The target is a bacterial Smr domain-containing protein.

Target sequence: MSFSEGDAVTVIKLKKEGVIQKALRGGGYRVAINQLCITCKEDELKASTAVQSGAHRQKRGVKKLASAQVKEIDLHGQSVEKAKELVLEFINQGVLSGETRLHIIHGHGSGKVKTGVHSLLSTLDVAKRFEISRTNSGVTVVYL

Starting nanobody, numbered sequentially along the chain: EVQLVESGGGLVQAGGSLRLSCVASGIDVEDSALAWYRQPPGNERDWVATIKPRSTFDADSVKGRFTVSRDNAKNTLYLQMNSLEPEDTATYYCWDYHNAIWGQGTLVTVSS

Predicted structure:
Amino acid sequence: MSFSEGDAVTVIKLKKEGVIQKALRGGGYRVAINQLCITCKEDELKASTAVQSGAHRQKRGVKKLASAQVKEIDLHGQSVEKAKELVLEFINQGVLSGETRLHIIHGHGSGKVKTGVHSLLSTLDVAKRFEISRTNSGVTVVYL
Amino acid sequence: EVQLVESGGGLVQAGGSLRLSCVASGIDVEDSALAWYRQPPGNERDWVATIKPRSTFDADSVKGRFTVSRDNAKNTLYLQMNSLEPEDTATYYCWDYHNAIWGQGTLVTVSS
């Protein structure tokens, strides 16, 4: 069914909870997940059945710093599903830190992780563009 | 098979306008993240503009002069280029982010 602004939803393929921000002309919705907005079609969403988290884990894990260093995440050994989850959080943290450029290391293998990551990035409003690194085809550079 | 075919390039005087087209097959432009890039002679390919289902982004160098758009019924991406300058001379390419496919390019030459 249709959704309204403020509705809690699950983004089915990402297994993430979000909140409808707006219905878009021509169909679809802008959905907020943490600090990010993602564009979703109606059939990619379902009404949330989860009780909202009041419990917060300490999520002290992202090492930030080195103002001269480009932030990066290494997706070695991850399934496509887990890689998308990690990238979503990585992008969220980059937005919070004011980063304008991020590196995602996905490797050269079968390309399944790369393809999944690129599919996710295509739906994120904060990603102005992304491209394979000119110096390392196992790395995607994202511009926020 | 995904194909992107650019057209509309040519020779134009500084201050003039052109509209480039990129006809897509194998994808639906309406649901795609697509971009225009350009490669000036002897230089690397530079990003010009991105269009996503509900948003657009422009490089600072073309902001206010170029507009990216699409016609979903014709499955075509456009780049409207106004107030052209000699530094806009380049081969312009259409790009599909998801499939990592480039078009063949269309040459734009801006003379003084």

All structures and outcomes here come from computation, not from experimental measurement.

## Mutant 1: positions 31, 55 and 100

Changing Asp31 to Ser, Ser55 to Arg and Ala100 to Glu gives a better predicted binder than the starting design. In CDR3, Glu100 hydrogen-bonds to target His118, where alanine had no stable contact. In CDR2, Arg55 rests against target Asp125, which serine only grazed, while Ser31 in CDR1 brushes target Thr39. The new hydrogen bond plausibly helps, though the changes are not separated. This mutant becomes the template for further changes.

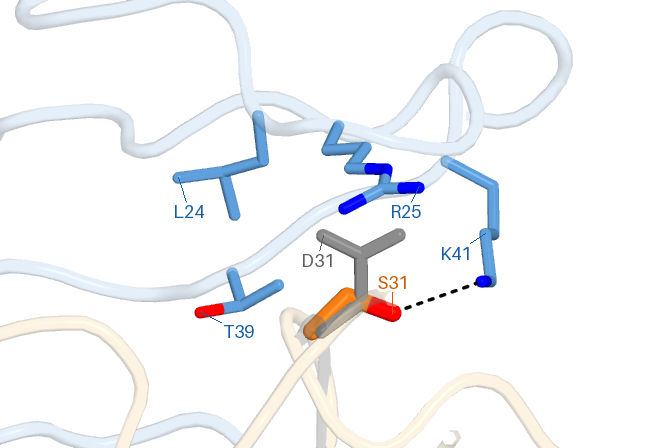
Asp31 to Ser near target Leu24, Arg25 and Thr39, with the old binder overlaid on the new pose (old side chain gray, new orange, target blue). Dashes in these pictures mark polar contacts in a single prediction; the text follows the consensus of the predictions, so the two can differ.

## Mutant 2: positions 30 and 97

With Glu30 to Ala and Tyr97 to Met, the design scores above the template. Alanine gives up a hydrogen bond to the backbone of target Arg25. Met97 in CDR3 keeps tyrosine's contacts with target Ser122 and Phe130 but leaves Arg129, and binder Trp95 and Trp47 now meet target Phe130 and Lys128, respectively. Flexible methionine may let its neighbors settle closer. Both changes are carried forward.

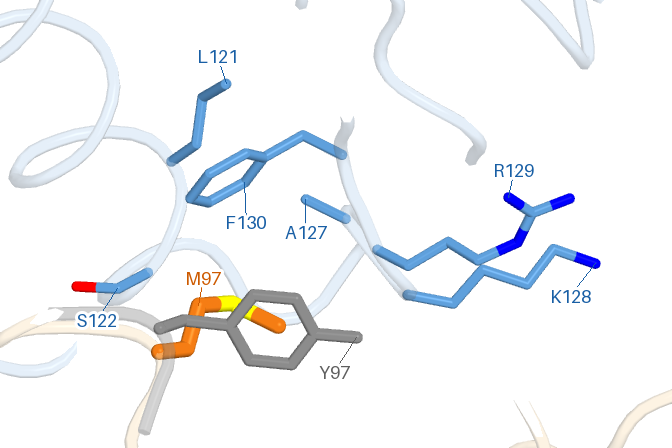
Tyr97 to Met, with target Ser122, Arg129 and Phe130.

## Mutant 3: position 53

Pro53 to Val is predicted to bind far worse. The CDR2 proline lies against target Leu24, and with valine no reliable complex is modelled. Since both are nonpolar, the ring's shape or its restraint of the loop probably matters.

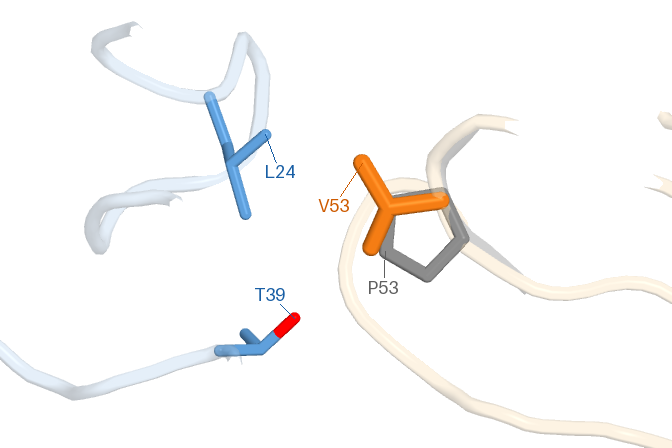
Pro53 to Val, overlaid on the earlier pose beside target Leu24 and Thr39.

## Mutant 4: position 95

Trp95 to Gln makes a poorer predicted binder. The CDR3 tryptophan sits against target Phe130, whereas glutamine finds no lasting partner, and binder Met97 loses touch with target Ser122. A smaller, polar side chain seems a weak substitute for an aromatic face here.

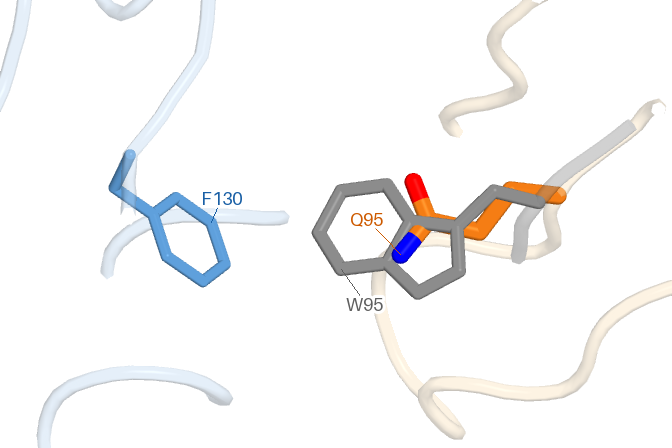
Trp95 to Gln beside target Phe130.

## Mutant 5: positions 28 and 31

Asp28 to Glu together with Ser31 to Phe scores far below the template. The original CDR1 residues both lie by target Gly26, and the mutant has no dependable pose. Larger side chains may crowd this target loop, but either change could be responsible.

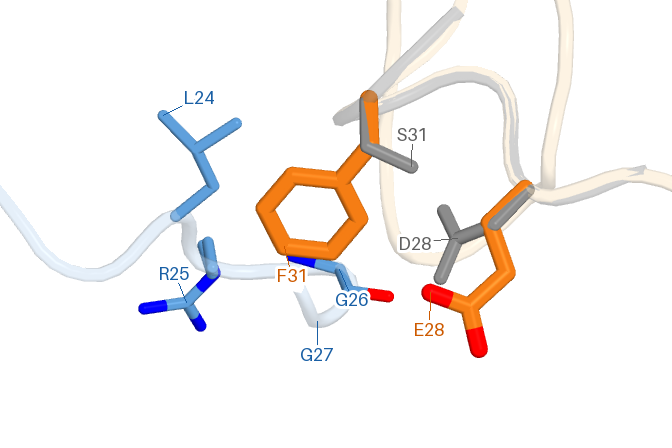
Ser31 to Phe and Asp28 to Glu, overlaid on the earlier pose by target Leu24 to Gly27.

## Mutant 6: positions 50, 57 and 95

Combining Thr50 to Pro, Phe57 to Tyr and Trp95 to Ala yields a much poorer predicted binder. In the template, CDR2 residues Thr50 and Phe57 both contact target Lys128, with Thr50 hydrogen-bonding to its backbone. Proline cannot donate that bond, and alanine removes the ring that meets target Phe130. The complex becomes uncertain, and tyrosine's own effect cannot be judged.

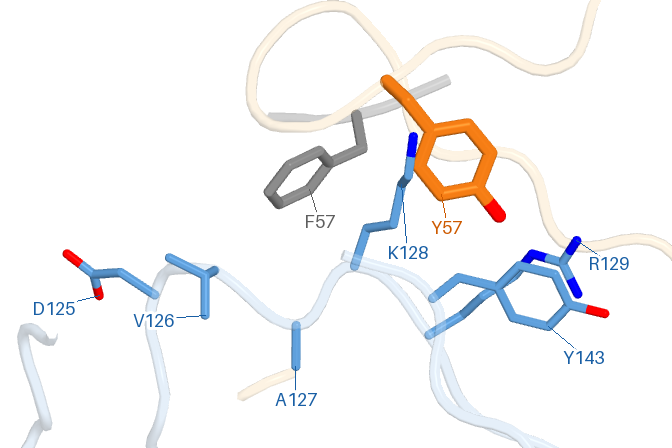
Phe57 to Tyr, overlaid on the earlier pose near target Asp125 to Arg129.

## Mutant 7: position 100

The Glu100 to His mutant is predicted to bind worse. Histidine still touches target His118 and Phe130 but loses the hydrogen bond to His118. Binder Trp47 and Thr50 also lose packing against target Lys128. The carboxylate appears to offer something that contact alone does not, so Glu100 stays.

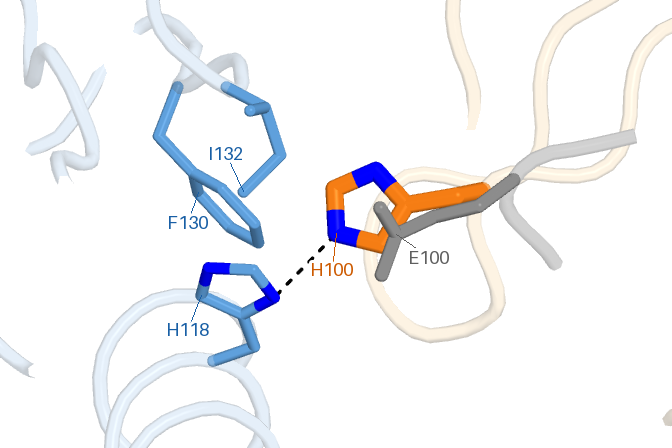
Glu100 to His, with target His118, Phe130 and Ile132.

## Mutant 8: positions 28 and 52

Asp28 to Glu with Lys52 to Arg falls far below the template. Lys52 in CDR2 hydrogen-bonds to the backbones of target Leu121, Leu124 and Ala127, at the end of a helix. A compact ammonium group suits such a cluster of carbonyls, and arginine's broad tip may not fit. However, no trustworthy pose emerges, and Glu28 was also present in mutant 5, so arginine cannot be singled out.

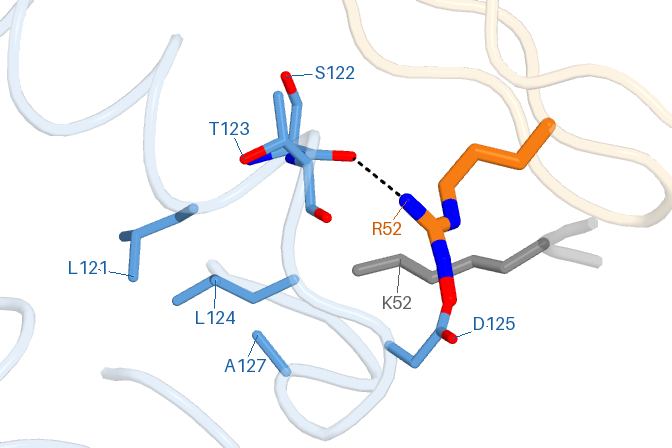
Lys52 to Arg, with target Leu121 to Asp125 and Ala127.

## Mutant 9: position 54

Arg54 to Trp produces a far better predicted binder. The CDR2 arginine lay against target Lys22 and Arg30, placing positive charge beside positive charge. Tryptophan instead spreads over target Leu24, Tyr29, Arg30 and Thr39. The gain likely combines relief from repulsion with broad packing on these strands, despite binder Asp28 losing contact with target Gly26. Trp54 joins the template.

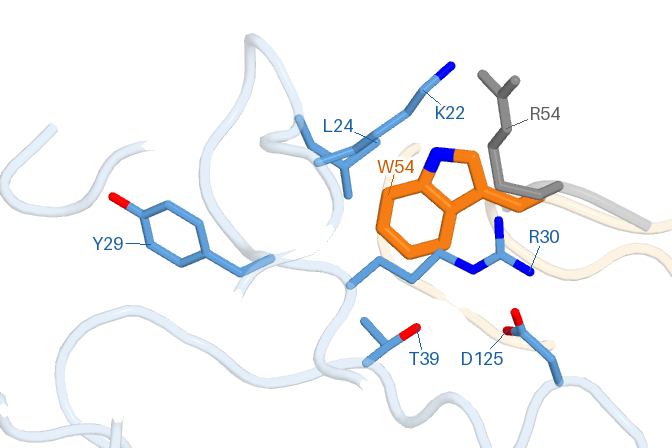
Arg54 to Trp among target Lys22, Leu24, Tyr29, Arg30 and Thr39.

## Mutant 10: positions 31, 52 and 55

The set Ser31 to Asn, Lys52 to Leu and Arg55 to Gly is predicted to bind much worse. Leucine cannot make any of lysine's hydrogen bonds to the target backbone, and glycine removes the side chain lying on target Asp125. Losing lysine is a likely cause, but with three changes and no credible pose, that remains an inference.

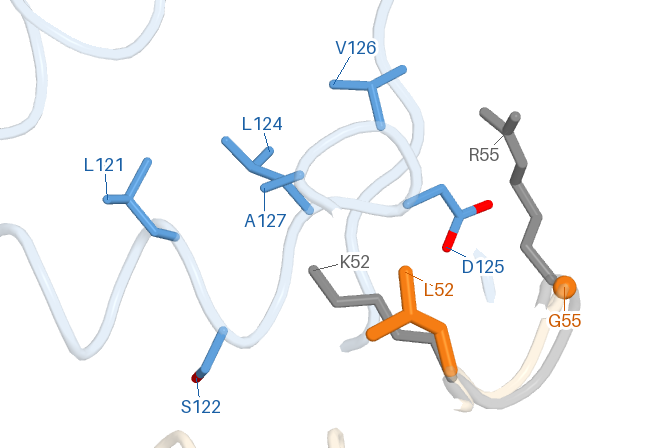
Lys52 to Leu and Arg55 to Gly, overlaid on the earlier pose near target Leu121, Leu124, Asp125 and Ala127.

## Mutant 11: positions 31 and 98

Ser31 to Asp with His98 to Lys scores about level with the template. Asp31 makes fuller contact than serine, against target Leu24 and Gly26. In CDR3, Lys98 only skims target Ser119 and Ser122, to which histidine hydrogen-bonded. The effects may cancel, or both may be small. Neither change is kept.

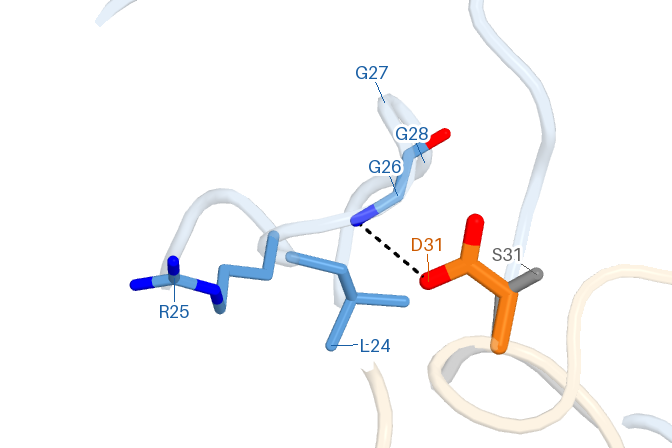
Ser31 to Asp beside target Leu24 to Gly28.

## Mutant 12: positions 30 and 55

Ala30 to Glu and Arg55 to Ser, both returns to starting residues, give a better predicted binder. Glu30 lies along target Leu24 and Arg25 and hydrogen-bonds to the backbones of Arg25 and Gly26. Ser55 replaces arginine's packing with a hydrogen bond to the backbone of target Asp125. Binder Lys52 also gains a bond to the backbone of target Ser122, and Phe57 reaches target Val126.

Both changes enter the template. Ala30 and Arg55 may have been passengers in the earlier gains, or their value may have shifted with the surrounding residues.

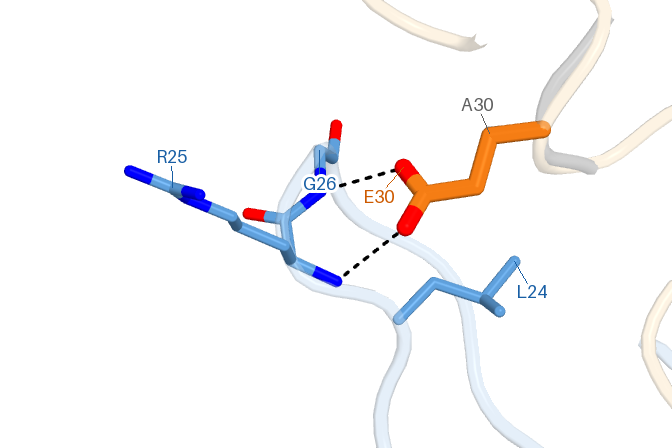
Ala30 to Glu, with target Leu24, Arg25 and Gly26.

## Mutant 13: positions 55 and 57

Ser55 to Val plus Phe57 to Gln scores far below the template. Valine touches target Asp125 but has no hydroxyl to bond with its backbone. Glutamine keeps contact with target Lys128 and loses Val126. Binder Glu30 and Lys52 each drop a hydrogen bond too, suggesting a shift across the interface.

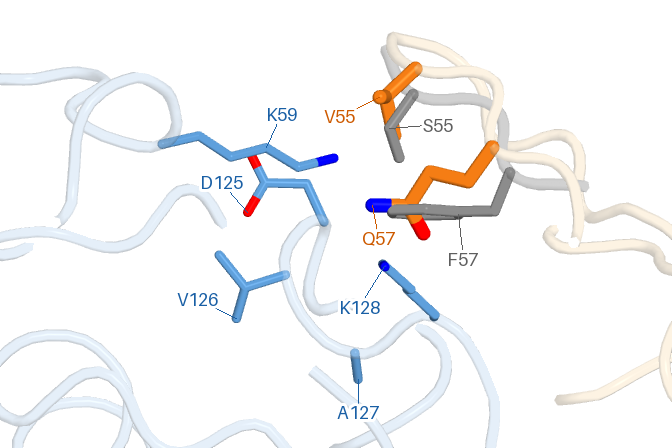
Phe57 to Gln and Ser55 to Val, near target Asp125 to Lys128.

## Mutant 14: positions 31 and 57

With Ser31 to Val and Phe57 to Val, predicted binding is far worse. Val31 gains packing against target Leu24, but Val57, like glutamine, reaches target Lys128 and misses Val126. Binder Glu30 and Ser55 lose their bonds to the backbones of target Arg25 and Asp125, respectively. Position 57 is the common suspect, though again it is not changed alone.

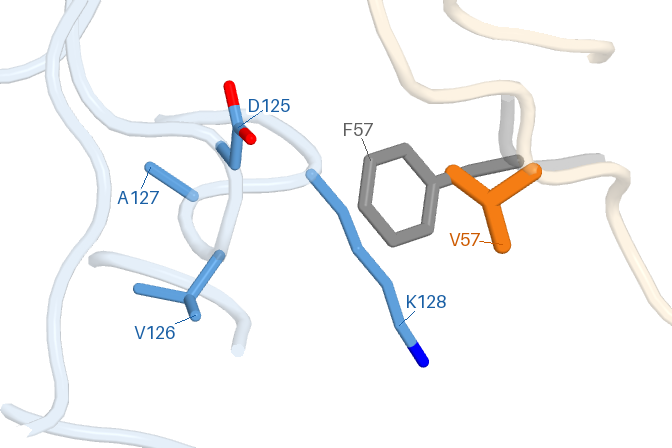
Phe57 to Val, near target Asp125 to Lys128.

## Mutant 15: position 57

Phe57 to Ile is a much poorer predicted binder. The contacts with target Val126 and Lys128 give way to an unreliable pose. This single change shows that being hydrophobic is not enough, and the flat phenyl ring probably spans the two residues as a branched chain cannot.

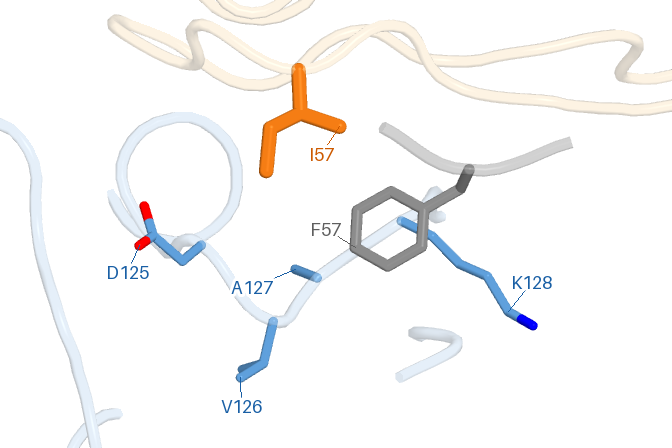
Phe57 to Ile, overlaid on the earlier pose by target Asp125 to Lys128.

## Mutant 16: positions 50, 53 and 57

Thr50 to Ser, Pro53 to Tyr and Phe57 to Leu together are predicted to bind far worse. Serine keeps a hydroxyl but lacks the methyl that may help threonine pack against target Lys128. The other changes remove rings that meet target Leu24 and Val126. No convincing complex forms, consistent with the single changes at 53 and 57, so serine may still be tolerable.

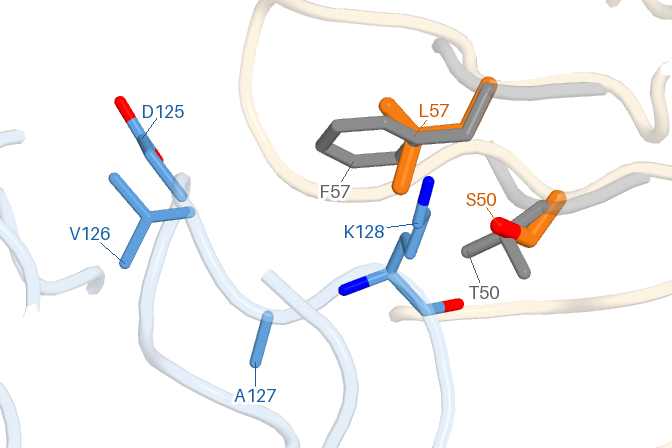
Phe57 to Leu and Thr50 to Ser, overlaid on the earlier pose near target Asp125 to Lys128.

## Mutant 17: position 50

Thr50 to Glu scores far below the template and leaves the pose unresolved. Although target Lys128 is positively charged, threonine's hydrogen bond goes to its backbone. Glutamate is longer and normally cannot donate a hydrogen bond, which probably outweighs any attraction.

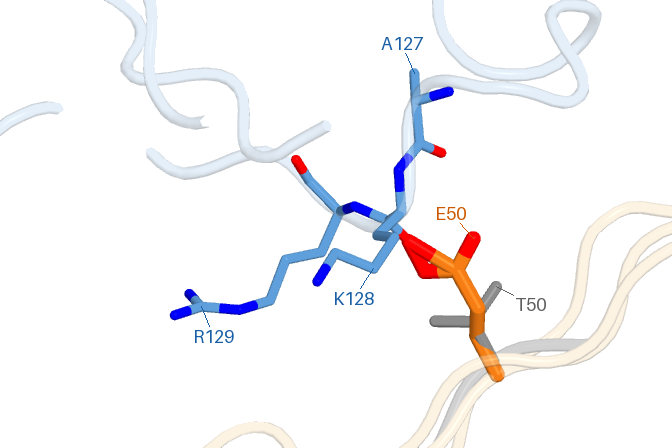
Thr50 to Glu, overlaid on the earlier pose near target Ala127, Lys128 and Arg129.

## The resulting design

Mutant 12 is the best overall, with a confidently modelled interface and far better predicted binding than the start. Its net changes are Asp31 to Ser, Arg54 to Trp, Tyr97 to Met and Ala100 to Glu.

Final sequence: EVQLVESGGGLVQAGGSLRLSCVASGIDVESSALAWYRQPPGNERDWVATIKPWSTFDADSVKGRFTVSRDNAKNTLYLQMNSLEPEDTATYYCWDMHNEIWGQGTLVTVSS

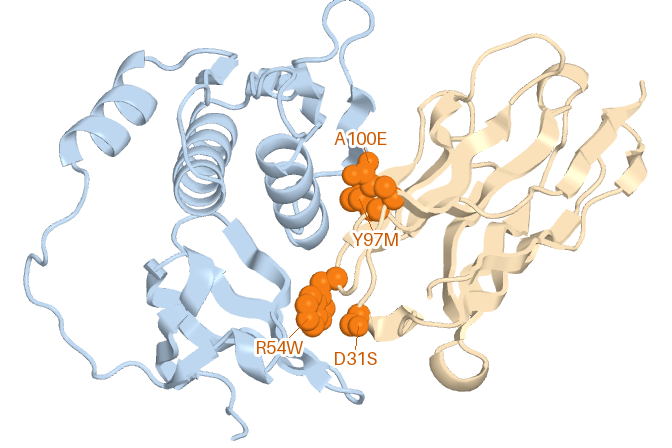
The final complex, with the target pale blue, the binder pale orange and side chains that differ from the start as orange spheres.

## What this target wants

The predictions favor a CDR2 matched closely to the target's shape and exposed backbone. Binder position 54 does best with a large neutral aromatic, tryptophan, over target Leu24, Tyr29 and Arg30. Single changes also support Pro53 against target Leu24, Phe57 across target Val126 and Lys128, and Thr50 bonding to the Lys128 backbone. Lys52 at the target helix end, Ser55 by target Asp125 and Glu30 by target Arg25 add backbone hydrogen bonds, though each is tested only in combination.

In CDR3, the predictions favor aromatic Trp95 against target Phe130 and acidic Glu100 at target His118, with weaker evidence for Met97 and little preference shown at 98. Framework Trp47, against target Lys128 and Arg129, and Glu44, in a salt bridge with target Arg134, contribute contacts but remain untested.

The models argue against positive charge at binder position 54, glutamate at 50, replacing the rings at 53, 57 or 95, and, less certainly, enlarging 28 or 31.